Shaping a nanobody against a pentapeptide repeat protein

The surface this nanobody covers on its target, a bacterial pentapeptide repeat-containing protein, is made of loops. A stretch rich in proline and glycine offers nonpolar patches and exposed backbone, and neighboring loops add charged and polar side chains.

Target sequence: MKLENKKDTLTVSCSYLPNSTFQRCDLTGMKMNDVNLKGMEIKDANLSELVIDGAQIGGAYIKNIGLPPEGHPLYDPNNIVQSPLKFENCDLNNSKITNCNLSNMEIDGCNITGMKINGISIEDLLKEYNSK

Starting nanobody: QVQLVETGGGSVQAGDSLTLSCAASERSLSEYIVGWYRQVPGKEREPVAALRDYDGYTNYADSVEGRFTISRDNAKNTMYLRMSSLKPEDTAVYYCAAFEGDNYAEWKIYWGQGTQVTVSS

This is the structural model for those sequences.
Amino acid sequence: MKLENKKDTLTVSCSYLPNSTFQRCDLTGMKMNDVNLKGMEIKDANLSELVIDGAQIGGAYIKNIGLPPEGHPLYDPNNIVQSPLKFENCDLNNSKITNCNLSNMEIDGCNITGMKINGISIEDLLKEYNSK
Amino acid sequence: QVQLVETGGGSVQAGDSLTLSCAASERSLSEYIVGWYRQVPGKEREPVAALRDYDGYTNYADSVEGRFTISRDNAKNTMYLRMSSLKPEDTAVYYCAAFEGDNYAEWKIYWGQGTQVTVSS
């Protein structure tokens, strides 16, 4: 099934639609409820205000997140700061964060057993700080 | 690969209007973010306007906002730059451009040959 040049709302339920594609579409406000999206790939998208709640995301690879840089045709000099992300009540054990801007990031109320930053145990650093 | 040809340049007086056209062939303009750039001799090309087809989003340089309008006609596979309230500072070679890439880290530009616009005071 192909839909081209449509200007309407799409509603799909109780359907088997594996390997579906959306390209060059305005899908603002899309809602996915009780769906199997294993292996989904999202490229070159505006996902501002994304909500993922109650999902299995094991093996997710998230990279190149940010606003269009200077030199890009969609660059907006009046909007150069991405709104902060929130991760809440998530199982992130054994995960890696590399080559990211984490300035002003706060980690609160989390299990940090075995957590390291650049190979340094965070538990050990906090223990040292608290002994002062 | 998309091929782009600009027309409609010329000499006008300050305060006049002029419309540039960019005809595309080999590929549909709807497959690209499209735009206009301009270049004054001795300076780098600078962006003027950009248009994304599927939602009609536009972006303009501050120096032309409110005076220039980018548009397209997909049936003719042609885009336009309507320039009004022209100033001597708008004198330049104008280039149309088509942008290819599906993420912000990897993209490239296909250029037209350019058309001269000259605005006399």
């Amino acid at each position: 099934m192909k839909l081209e040049n449509k200007k309407d709302t799409l509603t799909v339920s109780c359907s088997y639609l594996p390997n579906s594609t959306f390209q060059r579409c305005d899908l603002t406000g899309m809602k996915m409820n009780d769906v199997n999206l294993k292996g989904m790939e999202i490229k070159d998208a505006n996902l501002s205000e994304l909500v993922i709640d109650g999902a299995q995301i094991g093996g997710a690879y998230i990279k190149n997140i940010g606003l269009p840089p200077e030199g890009h045709p969609l660059y907006d000099p009046n909007n150069i700061v991405q709104s902060p992300l929130k991760f809440e009540n998530c199982d992130l054990n054994n995960s890696k964060i590399t080559n990211c801007n984490l300035s002003n990031m706060e980690i609160d109320g989390c299990n940090i057993t075995g957590m390291k930053i650049n190979g340094i145990s965070i538990e050990d650093l906090l223990k040292e700080y608290n002994s002062k | 690969q998309v091929q782009l040809v600009e027309t409609g340049g010329g000499s006008v007086q300050a305060g006049d209007s002029l419309t540039l056209s960019c005809a595309a062939s080999e590929r549909s303009l709807s497959e690209y973010i499209v735009g206009w750039y301009r270049q004054v001799p001795g300076k780098e090309r600078e962006p003027v306007a950009a248009l994304r087809d599927y939602d009609g989003y536009t972006n303009y340089a501050d120096s032309v906002e409110g005076r220039f309008t980018i548009s397209r006609d997909n049936a003719k596979n042609t885009m336009y730059l309507r320039m009004s309230s022209l100033k001597p500072e708008d004198t330049a070679v104008y280039y149309c451009a088509a942008f290819e890439g599906d993420n912000y880290a990897e993209w490239k530009i296909y250029w037209g040959q350019g058309t001269q616009v000259t605005v006399s005071s």

Residues are numbered sequentially along each chain, without an antibody numbering scheme. Every structure and binding outcome here is a computational estimate, and none has been measured. Each variant is built on, and compared with, the best design so far, called the parent sequence.

1. What does I33W/Y54V/Y57V do? The binder's Ile33, in CDR1, rests against target Pro73 and Leu74. In CDR2, Tyr54 covers target Arg24, Cys25 and Asp26, and Tyr57 meets target Leu74. Predicted affinity is lower, and no reliable pose emerges. Tryptophan may crowd its site while the valines fall short of theirs, but the effects cannot be separated.

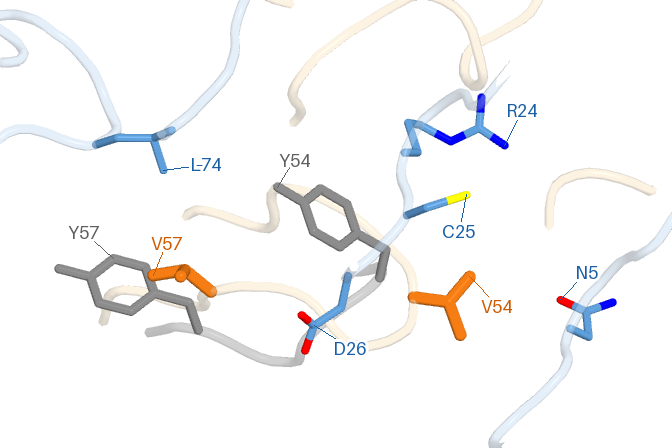
Y54V and Y57V near target Arg24, Cys25, Asp26 and Leu74, with old side chains gray, new ones orange and target residues blue. Only one of the repeated predictions is pictured each time, with dashes for its possible hydrogen bonds; the description keeps to bonds found in a majority of the models.

2. How does S30R/A105V fare? Ser30 in CDR1 only grazes target Arg24, and Ala105 in CDR3 has no consistent partner. Predicted affinity is higher, making this the parent sequence. Arg30 hydrogen-bonds to target Asn5, Val105 lies against target Asn64, and the binder's Asp55 gains contact with target Asp26. Both larger side chains seem to bridge gaps, though either could account for the gain.

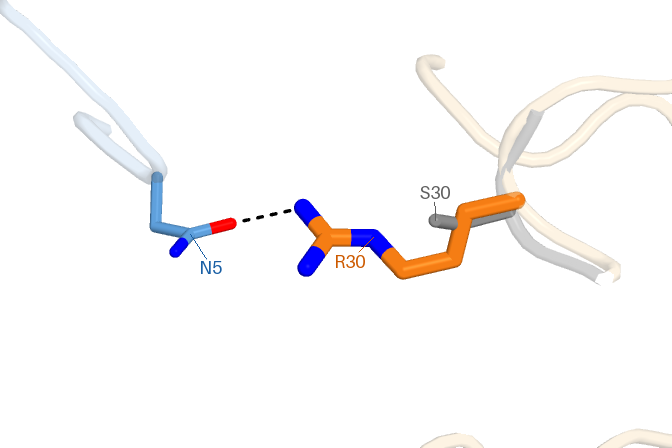
S30R beside target Asn5.

3. What about I33V/G101N/Y104K? Ile33 sits on target Pro73 and Leu74. In CDR3, Gly101 brushes target Asp44, and Tyr104 lies along target Gly66, Leu67 and Pro68. The variant has much lower predicted affinity and cannot be placed with confidence. One possible cause is that lysine replaces a broad ring with a flexible charge on a largely nonpolar patch.

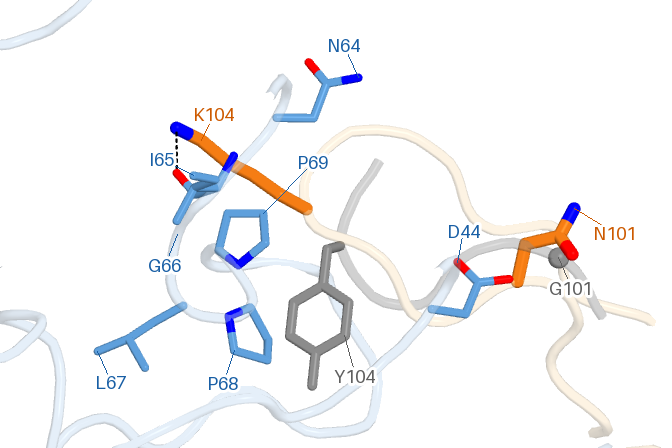
Y104K and G101N with target Asp44 and the stretch from Asn64 to Pro69.

4. Where does R30K/D102A/N103G lead? Arg30 hydrogen-bonds to target Asn5, while in CDR3 Asp102 skims target Asp44 and Asn103 has no stable contact. Predicted affinity comes out lower, with no dependable pose. Lysine may not reproduce arginine's hydrogen bond, or glycine may loosen the loop.

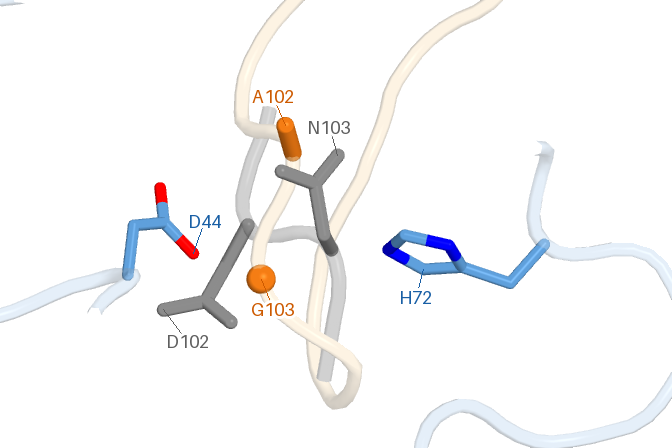
N103G and D102A near target Asp44 and His72.

5. What happens with R30S/V105A/E106D? Arg30 and Val105 engage target Asn5 and Asn64, and Glu106 in CDR3 makes no lasting contact. The result is lower predicted affinity. Ser30 bonds to target Arg24 through backbone, Ala105 hardly reaches Asn64, Asp106 finds no partner, and the binder's Asp55 leaves target Asp26. Since this largely undoes variant 2, it supports keeping Arg30 and Val105 as a pair.

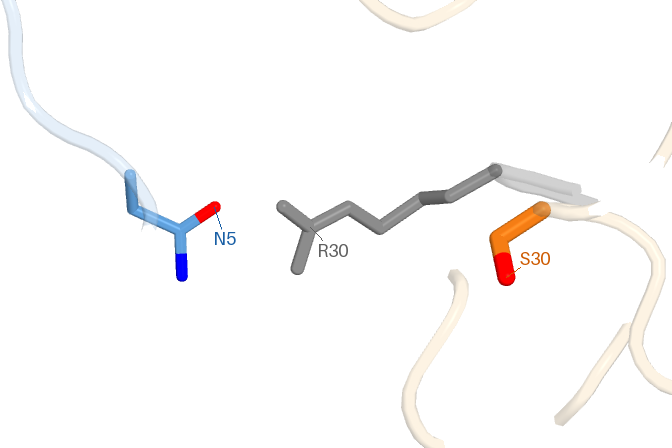
R30S beside target Asn5.

6. What follows from Y57E/N59R/F99T? Tyr57 touches target Leu74, Asn59 in CDR2 hydrogen-bonds to the backbone of target Pro73, and Phe99 in CDR3 leans on that proline. Predicted affinity is higher, and all three mutations enter the parent sequence. Glu57 and Thr99 keep their predecessors' partners. Arg59 contacts target Leu74, bonds to the backbone of Tyr75 and forms a salt bridge with Asp76. The binder's Arg52 also reaches target Leu74, Trp107 bonds to the backbone of target Gly71, and a like-charge approach between binder Asp55 and target Asp26 disappears. The salt bridge is a plausible contributor, though it is not tested alone.

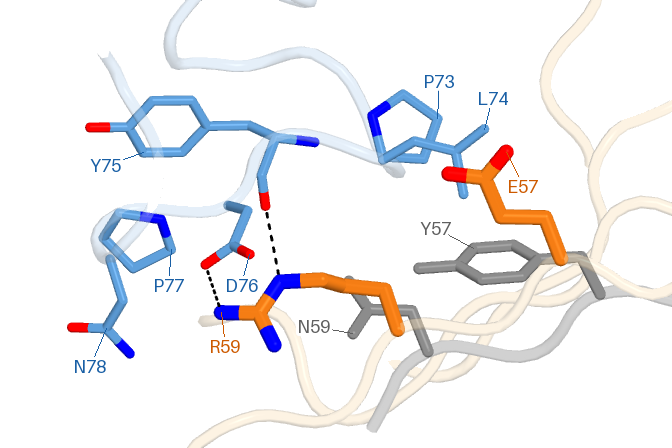
N59R and Y57E along target Pro73 to Asn78.

7. How does the interface respond to Y104H/W107H? Tyr104 now contacts target Asn64 and Gly66. Trp107, also in CDR3, spans target Pro69, Gly71 and His72 and bonds to the Gly71 backbone. Predicted affinity is far lower. His104 hydrogen-bonds to the Gly66 backbone, and His107 keeps the Gly71 bond and His72 contact but loses Pro69. The binder's Asp102 also sits close to the like-charged target Asp44. Hydrogen bonds apparently cannot make up for the coverage of larger rings.

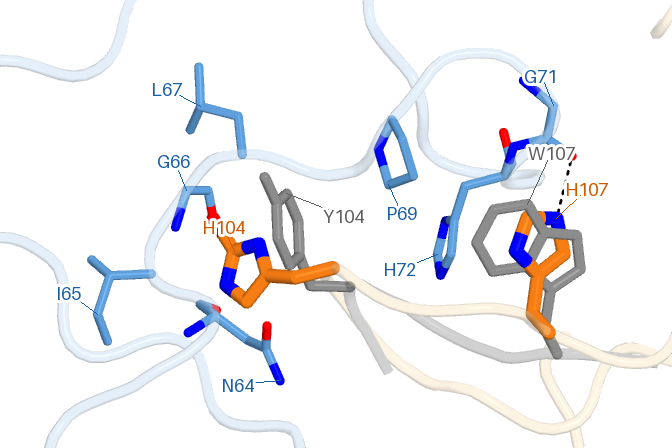
Y104H and W107H against target Asn64, Gly66, Pro69, Gly71 and His72.

8. And I33H/Y104F/W107F? Ile33 meets target Pro73 and Leu74, while Tyr104 and Trp107 line the target loop between Asn64 and His72. Again predicted affinity is much lower, this time without a credible pose. Phenylalanine keeps a ring but has no side-chain hydrogen-bond donor, and histidine brings polarity to a nonpolar site. Either might matter.

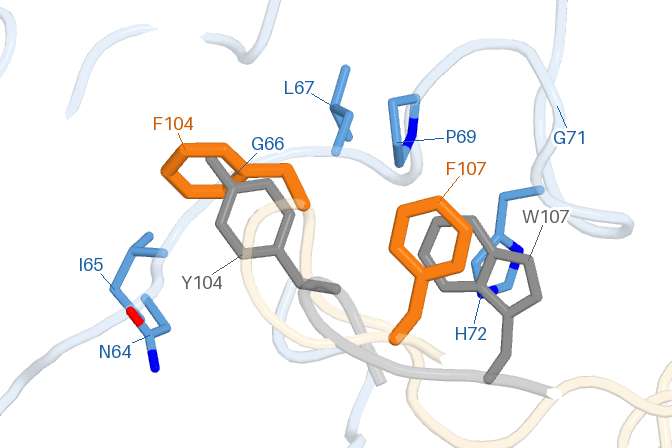
Y104F and W107F with target Asn64, Gly66, Pro69, Gly71 and His72.

9. What does Y54T do alone? Tyr54 stretches across target Arg24, Cys25 and Asp26. This single mutation leaves predicted affinity far lower. Thr54 still touches Arg24 and makes a backbone-to-backbone bond with Asp26, but loses Cys25. Elsewhere, Arg30 gains a backbone bond to target Arg24, while Glu57 and Asn103 part from target Leu74 and Asp44. The broad ring probably supplies coverage that a short side chain cannot.

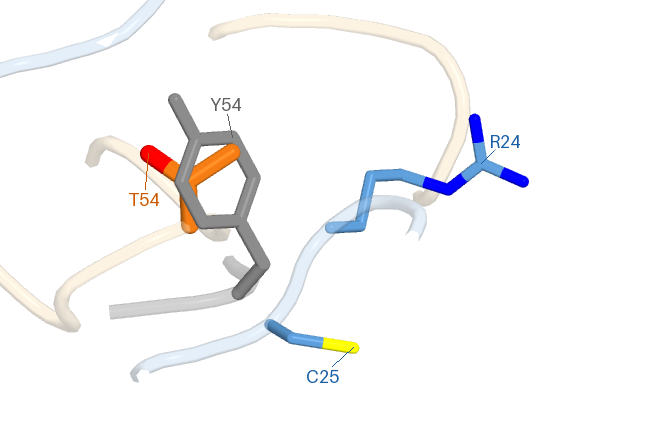
Y54T near target Arg24 and Cys25, with the old binder laid onto the new pose.

10. What comes of A50Y/Y104P? Ala50 in CDR2 touches target Pro73, and Tyr104 meets target Asn64 and Gly66. Predicted affinity is much lower, and the binding pose is unresolved. Tyrosine may not fit where a methyl group already reaches the target, and proline both removes an aromatic ring and constrains CDR3.

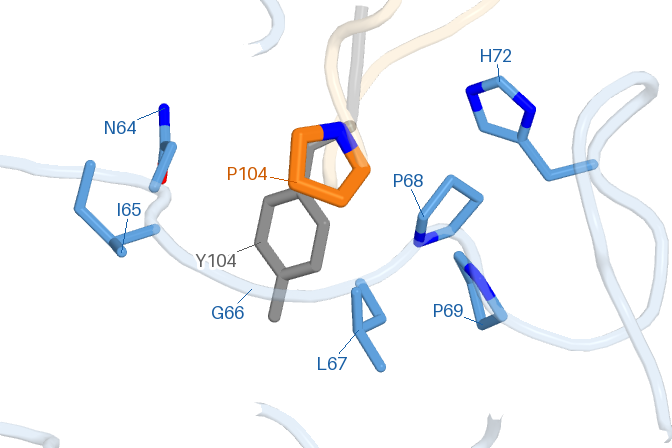
Y104P beside target Asn64 to Pro69 and His72.

11. What is the effect of Y54N/R59E? Tyr54 covers target Arg24 through Asp26, and Arg59 engages target Leu74, Tyr75 and Asp76. Far lower predicted affinity comes with no trustworthy pose. Glutamate would be expected to repel Asp76, but the loss of Tyr54 could be enough, as variant 9 suggests.

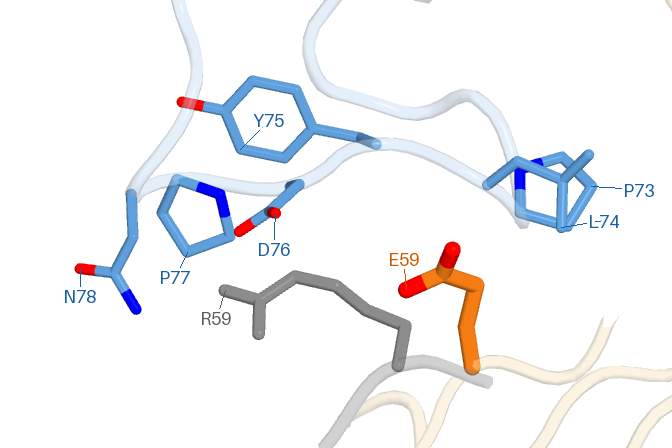
R59E along target Pro73 to Asn78.

12. How about I33W/A50Y/Y104Q? Ile33 and Ala50 share target Pro73, Ile33 also touches Leu74, and Tyr104 lies by target Asn64 and Gly66. Predicted affinity is much lower, and the model settles on no convincing arrangement. Two bulky rings probably overfill the space around Pro73, while glutamine gives up the ring at 104.

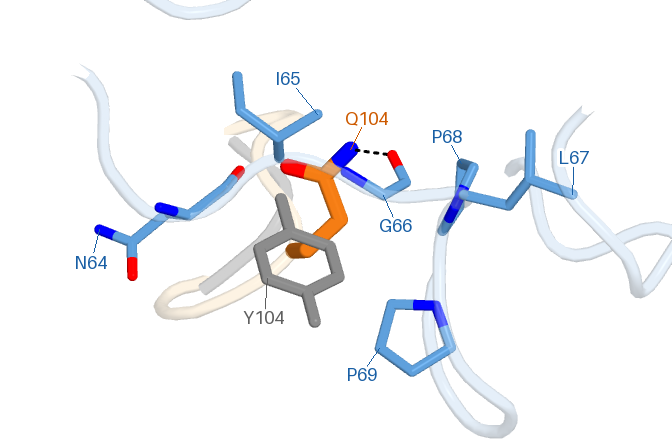
Y104Q beside target Asn64 to Pro69.

13. What does G101P bring? Gly101 has no steady partner in this parent sequence. Predicted affinity is essentially unchanged, and the mutation is not kept. Pro101 meets target Asp44 as the binder's Asn103 lets go of it, so one contact may simply replace another.

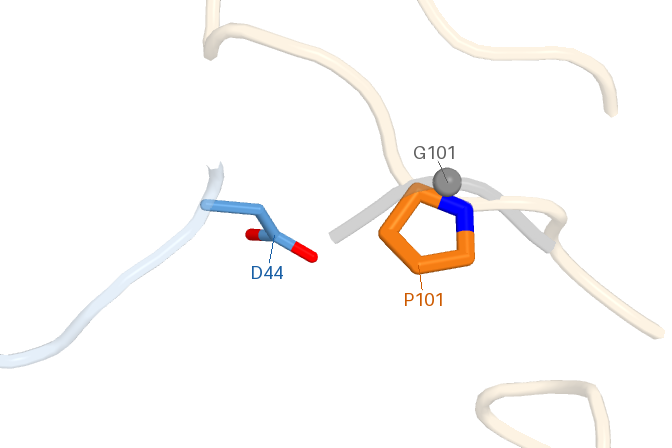
G101P beside target Asp44.

14. Where does R59V/D102L take the design? Arg59 touches target Leu74, bonds to the Tyr75 backbone and pairs with Asp76, while Asp102 lightly brushes target Asp44 and His72. The variant's predicted affinity is far lower. Val59 retains only Leu74, and Leu102 takes over from Asn103 against Asp44. Losing arginine's polar interactions is the likeliest cause, although leucine beside a carboxylate may contribute.

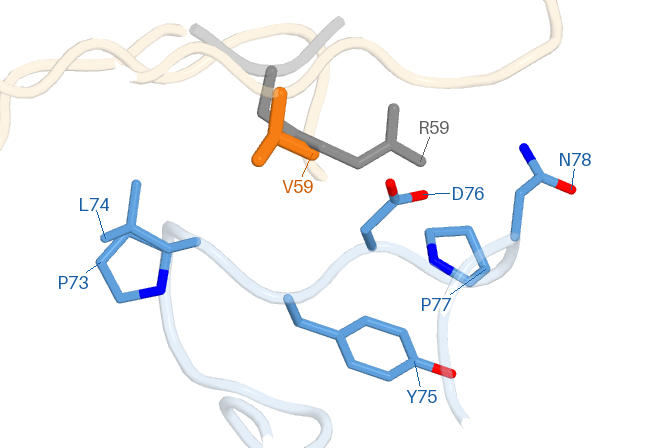
R59V along target Pro73 to Asn78.

15. What does the isomer swap I33L do? Ile33 nestles against target Pro73 and Leu74. Predicted affinity is much lower. Leu33 touches the same two residues, and although Asn103 loses target Asp44, it also does so in variant 13 without penalty. The contacts do not explain this result. Isoleucine's branching near the backbone may give a closer fit.

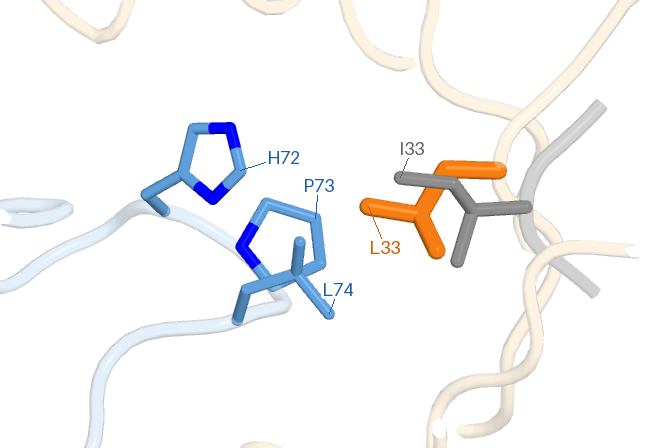
I33L with target His72, Pro73 and Leu74.

16. How does G101T fare? Gly101 still has no regular contact with the target. Predicted affinity is higher, and the variant becomes the parent sequence. Thr101 hydrogen-bonds to target Asp44, which Asn103 again releases. Since proline reaches the same residue without benefit, the hydroxyl's ability to donate a bond to a carboxylate probably makes the difference.

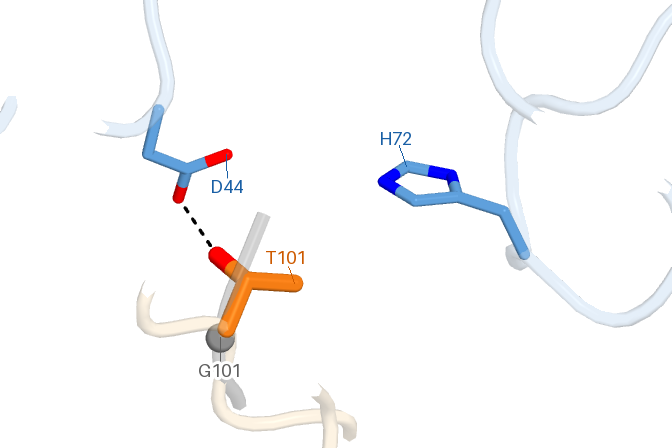
G101T near target Asp44 and His72.

The best design carries S30R/Y57E/N59R/F99T/G101T/A105V. Its predicted affinity is far higher than that of the starting nanobody, though its modelled interface is only moderately confident.

Final nanobody: QVQLVETGGGSVQAGDSLTLSCAASERSLREYIVGWYRQVPGKEREPVAALRDYDGETRYADSVEGRFTISRDNAKNTMYLRMSSLKPEDTAVYYCAATETDNYVEWKIYWGQGTQVTVSS

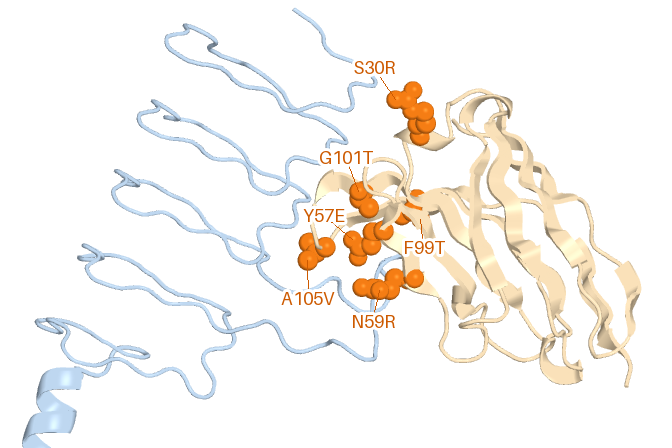
The whole final complex, with the target pale blue, the binder pale orange and side chains that differ from the start as orange spheres.

So what does this target want from a binder? The predictions favor close-fitting nonpolar contact with its Pro73 and Leu74, supplied by Ile33 with a small Ala50 nearby. They favor broad aromatics too: Tyr54 over target Arg24 to Asp26, Tyr104 along target Gly66 to Pro68, and Trp107 over target Pro69, Gly71 and His72. Around these, they favor polar partners, with Arg59 for target Asp76, Thr101 for target Asp44 and Arg30 for target Asn5, plus Val105 against target Asn64. The final model also pairs binder Asp102 with target Lys43, and framework Asp62 with target Asn78.

The predictions argue against reshaping Ile33, adding bulk at 50, shrinking the rings at 54, 104 and 107, or removing the positive charge at 59. Only positions 33, 54 and 101 are tested singly, so the advice for the others rests on combined mutations and modelled contacts.